A helical minibinder for thymidylate synthase

How does a small protein hold on to a surface that is part grease, part charge and part bare backbone? This site on thymidylate synthase offered a tyrosine ring and a few aliphatic side chains, set among lysines, an arginine, an aspartate and several glycines. A binder had to cover the nonpolar parts without stranding the charges beside them.

Target sequence: MEKIKTVKKECKIEFEEKKSKFIGYVKPVFSKEEAEEYIKYIKNLHSDATHNCSAYKINNNGLEFFKVDDDGEPSGTAGKPMGDIINYMEVSNLVVIATRYFGGIKLGAGGLVRNYAKTAKLAITEAEIIDFIDKIDLIFEIPYERLGEVEKLLKEYEAEVIDKSFLEKIVFKVKINKNFYDNLENYTFINLLDI

Starting binder, 93 residues: HEEEEELRDALKEFLRNHGDESPSEIRAALKRLLERFLRSNGFDASAERIESLLSILASFFEAVGGKLSDEDIDDLIELMNFFFEELLERRRQ

Modelled complex:
Amino acid sequence: MEKIKTVKKECKIEFEEKKSKFIGYVKPVFSKEEAEEYIKYIKNLHSDATHNCSAYKINNNGLEFFKVDDDGEPSGTAGKPMGDIINYMEVSNLVVIATRYFGGIKLGAGGLVRNYAKTAKLAITEAEIIDFIDKIDLIFEIPYERLGEVEKLLKEYEAEVIDKSFLEKIVFKVKINKNFYDNLENYTFINLLDI
Amino acid sequence: HEEEEELRDALKEFLRNHGDESPSEIRAALKRLLERFLRSNGFDASAERIESLLSILASFFEAVGGKLSDEDIDDLIELMNFFFEELLERRRQ
């Protein structure tokens, strides 16, 4: 089972280097669409900034996305270093944005790489890395005589019961921690339904 | 401090000796240098952590291109110091 880490909270950091102001933003996101929406929000908020660079990584419900953007900085000097920091810190389900206001003193390509990496690391650290619990939807059926045992298991696993139908057999639809899916397969009276 | 100066000197010597090599040759040589440095200073970094560091360094070399100025070398050293401070913190724990 793959352990996934994300960030606890949205945050903002800032610092200055050679008169340039760097503002770092981090937000937990769980889809490509959420990441792009936040990037658009920050770009509108800082439409007067010299650059609004970004990197995001999504690992949620079996979907994986990773994207970087230099937003007009020289190729490979901003988005890629920030994405490398995301991978270095072993975190997913976040978007990192670095807003730069040029202050009149040029940073060389190496200075850009260093400061964008710094921006990402400071922002992710401030947002606090935490474990991410991946949940899945399941539909299964059980015999009536097993209802009490199954409800106890679902409570122990902290499963959310979405629907419970009393047909020829009892049909459950639940949202459950993916880590407990394999445990359910061990019960011969639980018949997983593939709709 | 002393480990940082050792690394700085090793990186400067490395860059003098490998300035005309391809990015992949430079990456391989950097990996050996990092592994040697970590081993001689008692760090136990995972292969995944080392590869992530190398990816950051590769981004630096790709951004700068083939030849490094003195300013580029200073920026590379500062980038490496940023990560070695973290490794030193981890060692004390």
């Amino acid at each position: 089972m793959e352990k996934i880490k994300t960030v606890k909270k949205e945050c903002k950091i800032e610092f200055e280097e050679k008169k340039s102001k760097f503002i770092g933003y981090v937000k937990p996101v769980f889809s490509k669409e959420e990441a792009e929406e936040y990037i658009k929000y920050i770009k509108n908020l800082h439409s007067d900034a010299t650059h609004n660079c970004s990197a995001y990584k999504i690992n949620n419900n079996g979907l994986e996305f990773f994207k970087v953007d230099d937003d007009g900085e020289p190729s490979g000097t901003a988005g890629k270093p920030m994405g490398d920091i995301i991978n270095y810190m072993e975190v997913s389900n976040l978007v990192v944005i670095a807003t730069r206001y040029f202050g009149g003193i040029k940073l060389g390509a190496g200075g850009l790489v260093r400061n964008y990496a710094k921006t990402a690391k400071l922002a992710i650290t401030e947002a606090e890395i935490i474990d991410f619990i991946d949940k899945i939807d399941l539909i299964f059926e059980i015999p009536y005589e097993r209802l009490g045992e199954v409800e106890k298991l679902l409570k122990e696993y902290e499963a959310e019961v979405i629907d419970k139908s009393f047909l020829e057999k009892i049909v459950f639809k639940v949202k459950i921690n993916k880590n407990f899916y394999d445990n359910l397969e061990n019960y011969t009276f639980i018949n997983l339904l593939d709709i | 401090h002393e480990e940082e100066e050792e690394l700085r000197d090793a990186l400067k010597e490395f860059l003098r000796n490998h300035g005309d090599e391809s990015p992949s040759e430079i990456r391989a040589a950097l990996k050996r240098l990092l592994e040697r440095f970590l081993r001689s200073n008692g760090f136990d970094a995972s292969a995944e952590r080392i590869e992530s560091l190398l990816s950051i360094l590769a981004s630096f070399f790709e951004a700068v291109g083939g030849k490094l100025s003195d300013e580029d070398i200073d920026d590379l050293i500062e980038l490496m110091n940023f990560f070695f401070e973290e490794l030193l913190e981890r060692r004390r724990q």

The binder presented its third and fourth helices to a mostly helical patch of the target. All structures and binding effects here were predicted from computer models, and none was measured. Each mutant was made from the best design so far, the incumbent, and compared with it.

1. The first mutant carried S52→N in binder helix 3, where the serine rested against target Y88. The binder was predicted to attach with about equal firmness. The asparagine kept that contact, touched target N87 and hydrogen-bonded to its backbone. The extra bond may only have repaid the cost of taking an amide out of water. The starting design remained the incumbent.

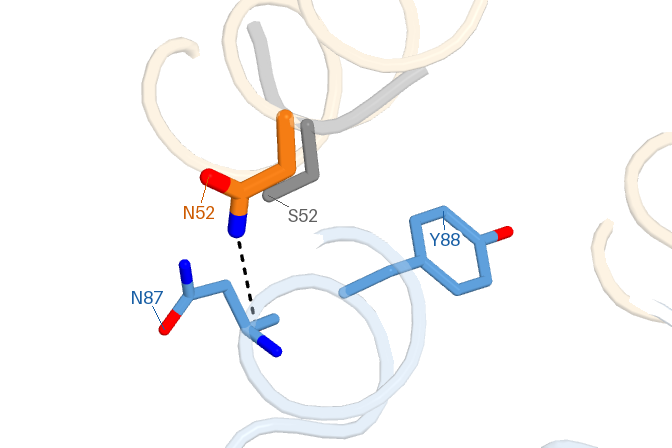
S52→N beside target N87 and Y88, with the old side chain in gray, the new one in orange and target residues in blue. Here and below, any dashes link polar atoms that lie close in one sampled model; the description keeps to bonds found in a majority of the models.

2. A63→W replaced a helix 3 alanine that grazed target G76, T77, A109 and V113. With this substitution, the modelled binder appeared to bind less tightly. No dependable bound arrangement emerged, so there were no new contacts to read. The alanine's light touches probably marked a tight space with little room for an indole. The tryptophan was dropped.

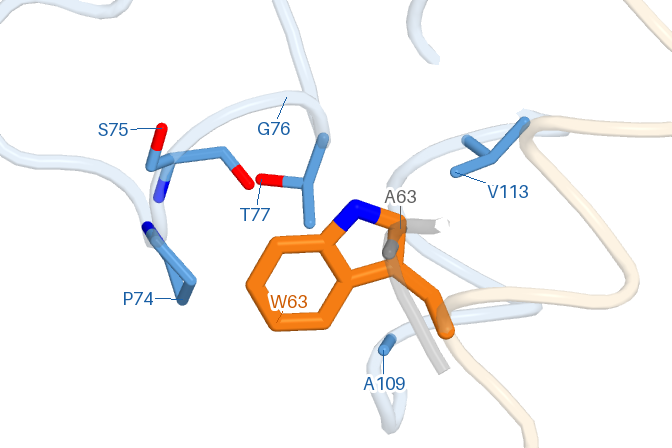
A63→W with target G76, T77, A109 and V113.

3. This mutant combined S52→N, F60→M and D75→E. Binder S52 lay on target Y88, and F60 on target G110 and V113. In helix 4, D75 touched target G110, hydrogen-bonded to the G111 backbone and formed a salt bridge with R114. The trio yielded a binder predicted to grip less firmly, and it was discarded. N52 again reached target N87, and M60 kept the phenylalanine's partners. E75 held the salt bridge but lost the backbone bond, while binder E78 lost its own bridge to target R114. Since S52→N alone had been neutral, suspicion fell on the other two, whose effects could not be separated.

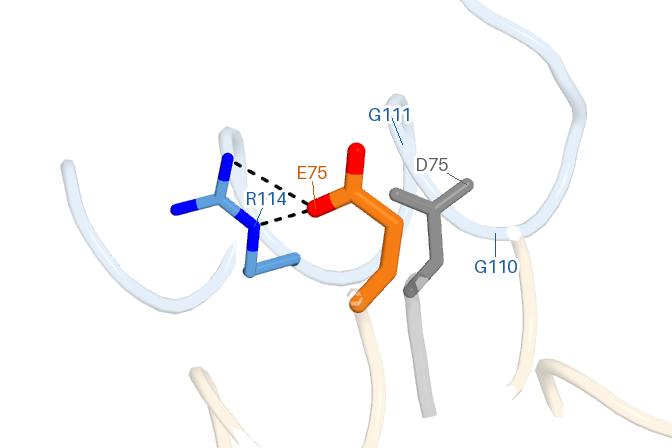
D75→E with target G110, G111 and R114.

4. S55→N changed a helix 3 serine that hydrogen-bonded to target D84. Relative to the incumbent, it made a better predicted binder. Yet the asparagine only brushed D84, and the hydrogen bond was gone. The contacts did not explain the gain. This mutant became the incumbent.

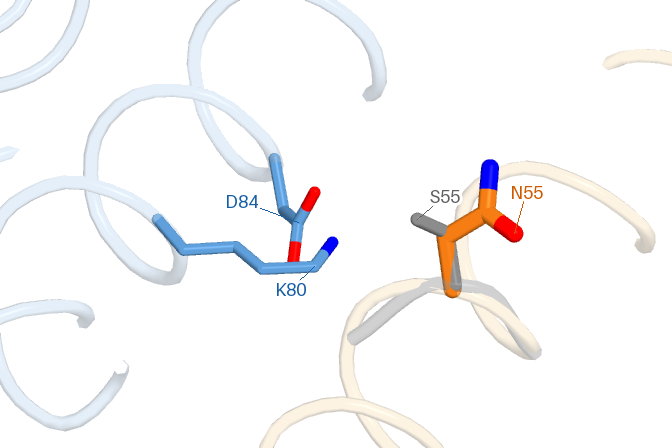
S55→N near target K80 and D84.

5. One helical turn along, S59→V replaced a serine that leaned on target K80 and hydrogen-bonded to both K80 and D84. Carrying valine, the binder was expected to attach less firmly. The new side chain touched target K80, P81 and V113 but made neither hydrogen bond. Added nonpolar contact apparently could not make up for taking a hydroxyl away from two charged groups. The serine stayed.

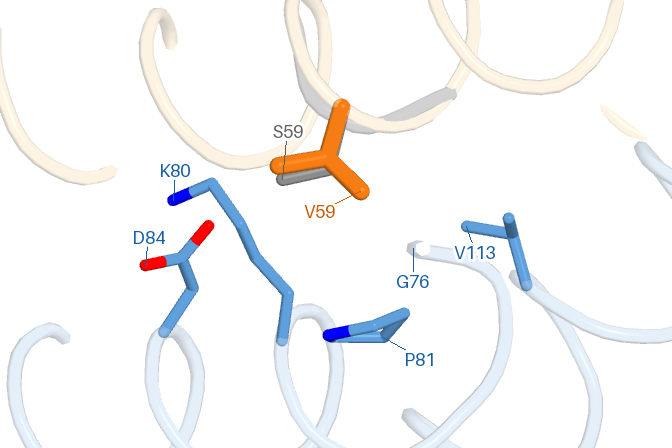
S59→V among target K80, P81, D84 and V113.

6. E71→D shortened a helix 4 glutamate that formed a salt bridge with K18, on a target loop. The binder appeared to bind about as tightly in the prediction. The aspartate had no lasting contact with the target, which suggested that the bridge was worth little, as is common for ion pairs that water can reach. The incumbent was unchanged.

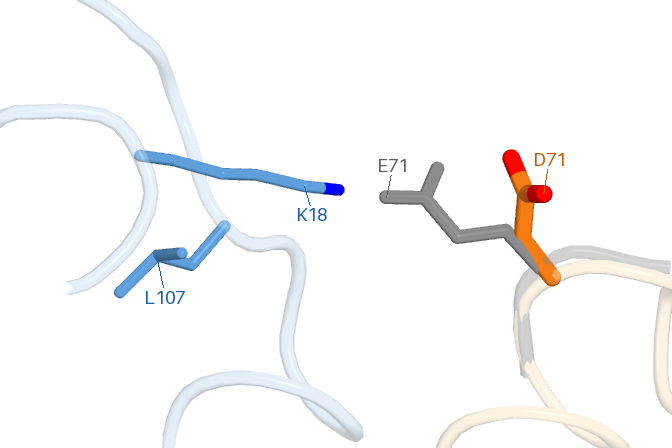
E71→D near target K18 and L107.

7. D75→G removed the binder side chain that lay against target G110 and R114, bonded to the G111 backbone and paired with the R114 charge. The resulting binder was computed to grip less firmly. Glycine kept only a trace of contact with R114. Elsewhere, binder I56 traded target Y88 for I85, and binder A63 settled against target A109. Losing both polar links was the likely cost, perhaps compounded by glycine's tendency to loosen helices. The aspartate was retained.

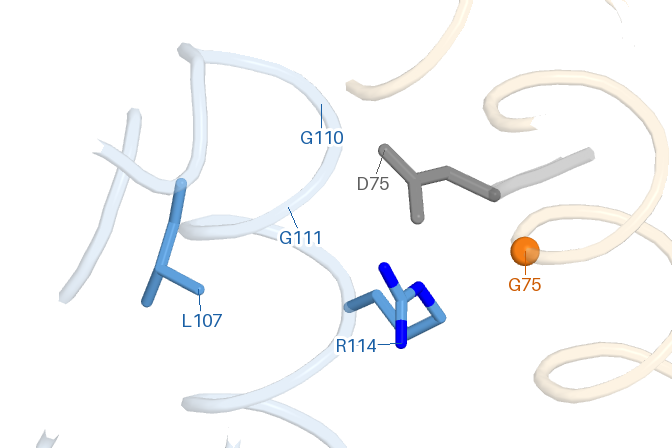
D75→G with target G110, G111 and R114.

8. A63→K returned to the binder alanine that lightly touched target G76, T77, A109 and V113. It made the binder a far poorer predicted partner than the incumbent, and the model could not place it reliably. As with tryptophan, a long side chain probably did not fit, and lysine would also have brought a charge into an uncharged nook. The alanine stayed.

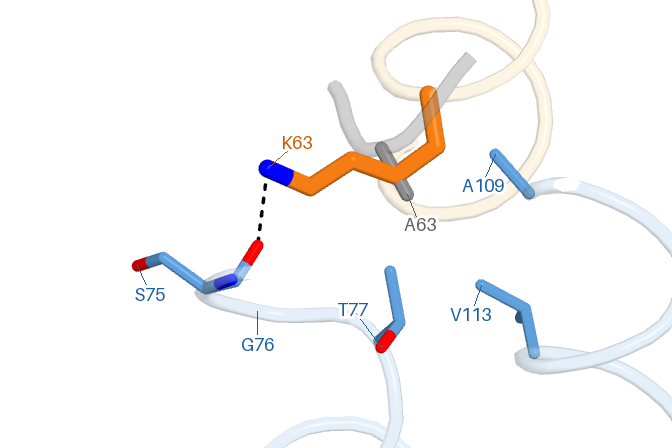
A63→K with target G76, T77, A109 and V113.

9. Next came F60→L, E86→L and L87→M together. Binder F60 covered target G110 and V113. In helix 4, E86 lay against target Y88 and K121, while L87 just reached Y88. Carrying all three, the binder was predicted to attach much less firmly, and its position on the target became uncertain. Losing a flat ring over a glycine could have hurt, as could losing an acid beside a lysine, but no single substitution could be blamed. None was kept.

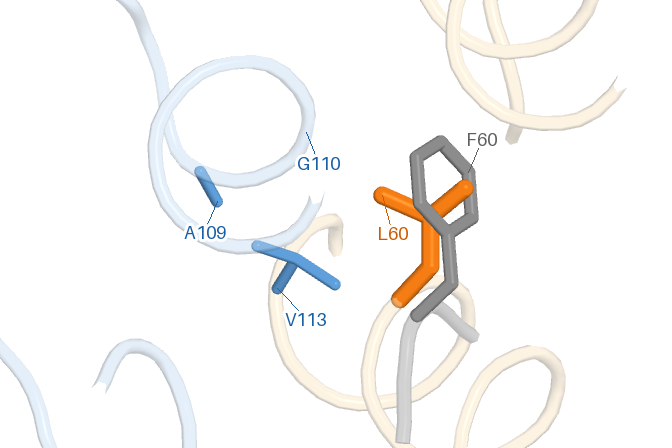
F60→L facing target A109, G110 and V113.

10. E86→N changed only the binder glutamate that rested on target Y88 and K121. The modelled binder appeared to bind less tightly, and the mutant was set aside. Asparagine made only faint contact with either residue. Glutamate's reach and its negative charge near the lysine had probably both helped, and the leucine in the previous mutant had lacked them too.

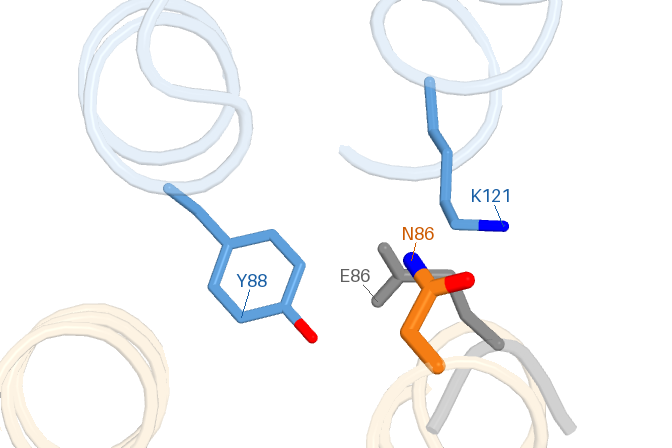
E86→N with target Y88 and K121.

11. L79→K replaced a helix 4 leucine that lay against target R114. This yielded a binder with a far weaker predicted grip and no well-defined docking position. An arginine offers nonpolar surface along its stem but carries a positive tip. Lysine presumably spoiled the greasy contact and set like charges side by side. The leucine was kept.

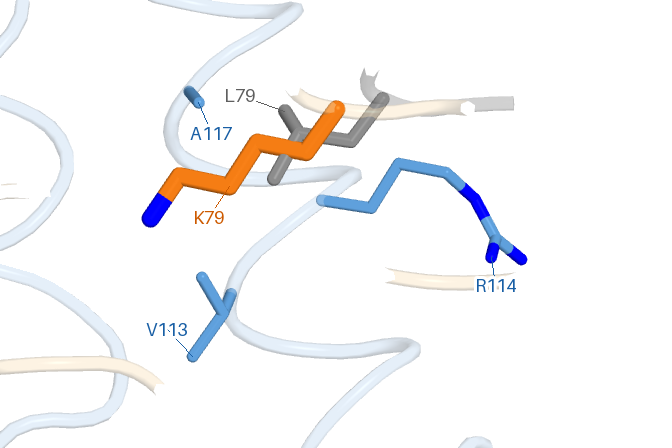
L79→K with target V113, R114 and A117.

12. V64→G stripped away a helix 3 side chain that only skimmed target A109 and G110. Relative to the incumbent, the binder was predicted to be poorer. Glycine made no persistent contact, and the changes spread: binder I56 came off target Y88, and binder S59 lost its hydrogen bond to target D84. The valine may have mattered mainly by keeping its helix firm and in position. It stayed.

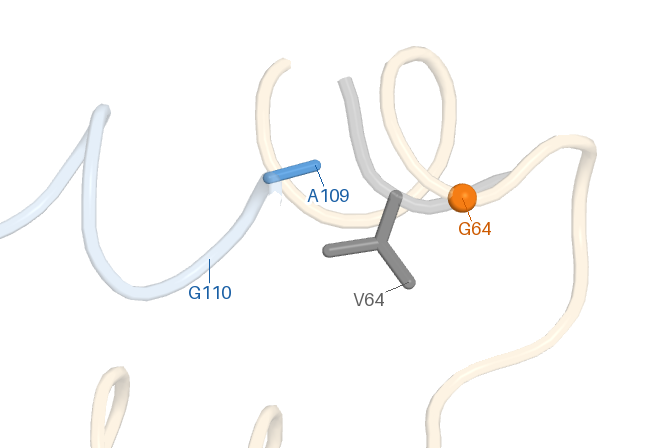
V64→G opposite target A109 and G110.

13. I56→N altered the helix 3 isoleucine that sat against target D84 and Y88. Carrying asparagine, the binder was expected to attach far less firmly, and no trustworthy complex was obtained. A polar amide was probably a poor replacement for a branched hydrocarbon beside the tyrosine ring, where it would have shed water for little return. The substitution was dropped.

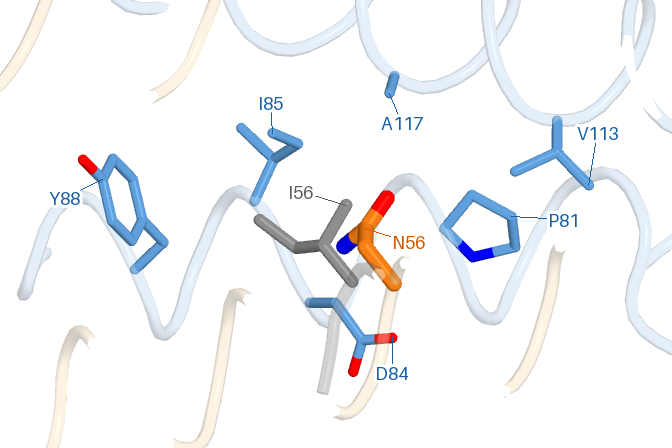
I56→N among target P81, D84, I85 and Y88.

14. L53→I swapped isomers at a helix 3 position that, in the incumbent, made only glancing contact with target Y88. The binder appeared, by computation, to bind about as tightly. Isoleucine sat more fully against the tyrosine, but either nonpolar shape seemed adequate here. The incumbent kept its leucine.

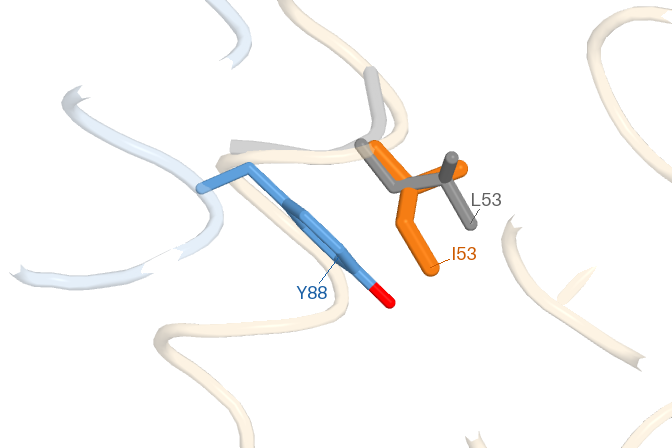
L53→I beside target Y88.

15. S59→T revisited the binder serine that touched target K80 and hydrogen-bonded to K80 and D84. It yielded a binder predicted to grip more firmly. Threonine preserved both bonds and added contact with target P81. Valine, nearly the same shape, had also reached the proline but lacked the hydroxyl, so the gain plausibly came from adding a methyl group while keeping the polar links. This mutant became the incumbent, carrying N55 with it.

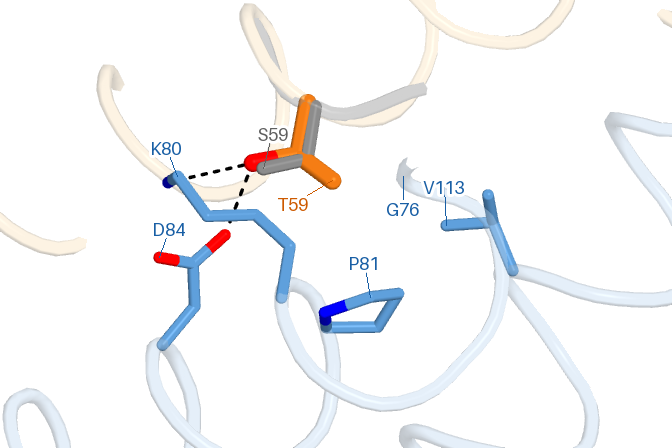
S59→T among target K80, P81 and D84.

16. T59→F replaced that binder threonine, with its hydrogen bonds to target K80 and D84 and its contact with P81. Relative to the incumbent, this made a much poorer predicted binder, for which the model found no convincing placement. Phenylalanine had no hydroxyl and was probably too large for the space as well. The threonine stayed.

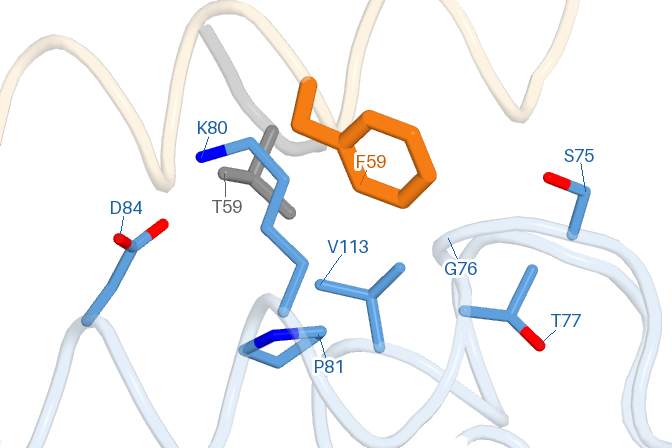
T59→F among target K80, P81, D84 and V113.

17. This mutant combined A45→M, F82→L and F83→L. Binder A45, in a loop, had no regular contact with the target. In helix 4, F82 lay on target K118 and K121, and F83 on target I85 and Y88. Carrying the three substitutions, the binder was predicted to attach more firmly. M45 grazed target Y88, and L82 added target A117 to the two lysines. L83 gave up I85 but stayed on Y88 and made a backbone hydrogen bond to it. Binder E85 also gained a salt bridge with target K121. The smaller leucines may have let helix 4 seat better, though the credit belonged to the set as a whole. It became the incumbent.

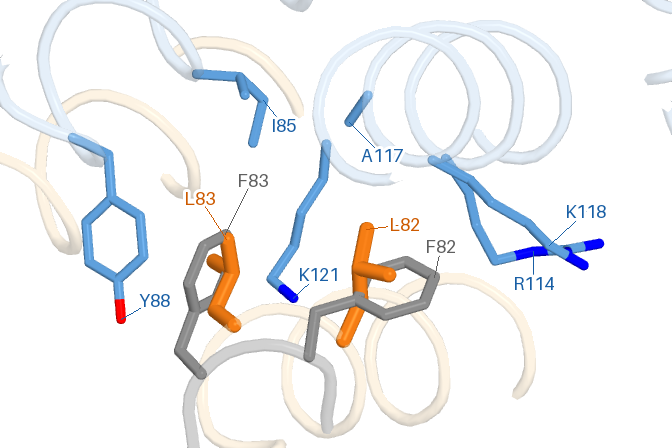
F82→L and F83→L with target I85, Y88, A117, K118 and K121.

18. S52→R put a long, charged side chain in place of the binder serine on target Y88. The modelled binder appeared to bind about as tightly. Arginine touched target N87, Y88 and E90 and hydrogen-bonded to the N87 backbone. As with asparagine, extra contacts brought no clear benefit, perhaps because this position remained partly in water. The incumbent stood.

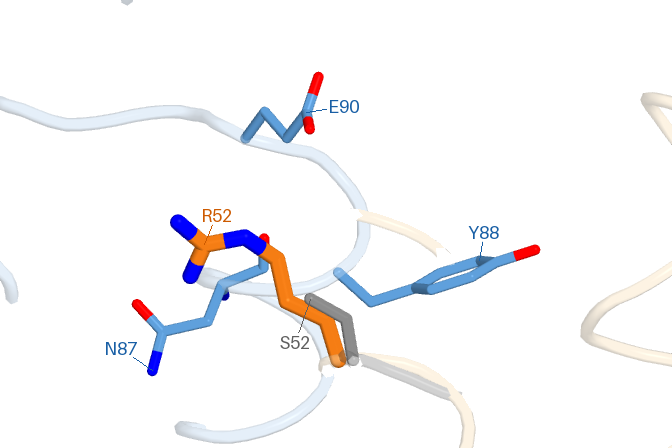
S52→R with target N87, Y88 and E90.

The best design overall was mutant 17, which carried A45→M, S55→N, S59→T, F82→L and F83→L. It was predicted to bind far better than the starting design, with a well-defined modelled interface.

Final binder: HEEEEELRDALKEFLRNHGDESPSEIRAALKRLLERFLRSNGFDMSAERIESLLNILATFFEAVGGKLSDEDIDDLIELMNLLFEELLERRRQ

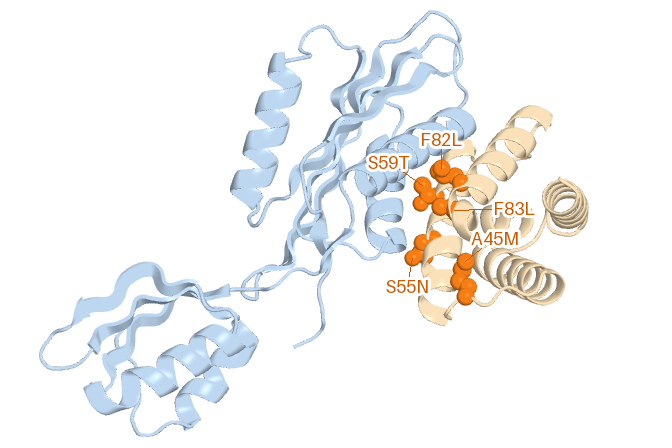
The final complex, with the target in pale blue, the binder in pale orange and the side chains that differ from the start as orange spheres.

What did this target want? The predictions favored nonpolar cover for its exposed ring and side-chain stems. Target Y88 was surrounded by binder R49, S52, L53, I56 and L83, with the hydrophobic side chain at 56 especially sensitive. Binder F60 covered target G110 and V113, although it was never changed alone, and leucine was preferred to lysine at binder 79, beside target R114. Leucines at binder 82 and 83 did well in company with M45, with binder E85 pairing with target K121.

The favored polar contacts came from short side chains. Threonine at binder 59 bonded to target K80 and D84 while touching P81, and aspartate at binder 75 linked the target's G111 backbone and R114. Asparagine was preferred to serine at binder 55 for unclear reasons, and glutamate to asparagine at 86, though that contact was absent from the final interface. Binder positions 52, 53 and 71 tolerated the changes tried.

The predictions argued against large side chains at binder 59 and 63, losing the hydroxyl at 59, a polar group at 56, a positive charge at 79, and glycine at 64 or 75.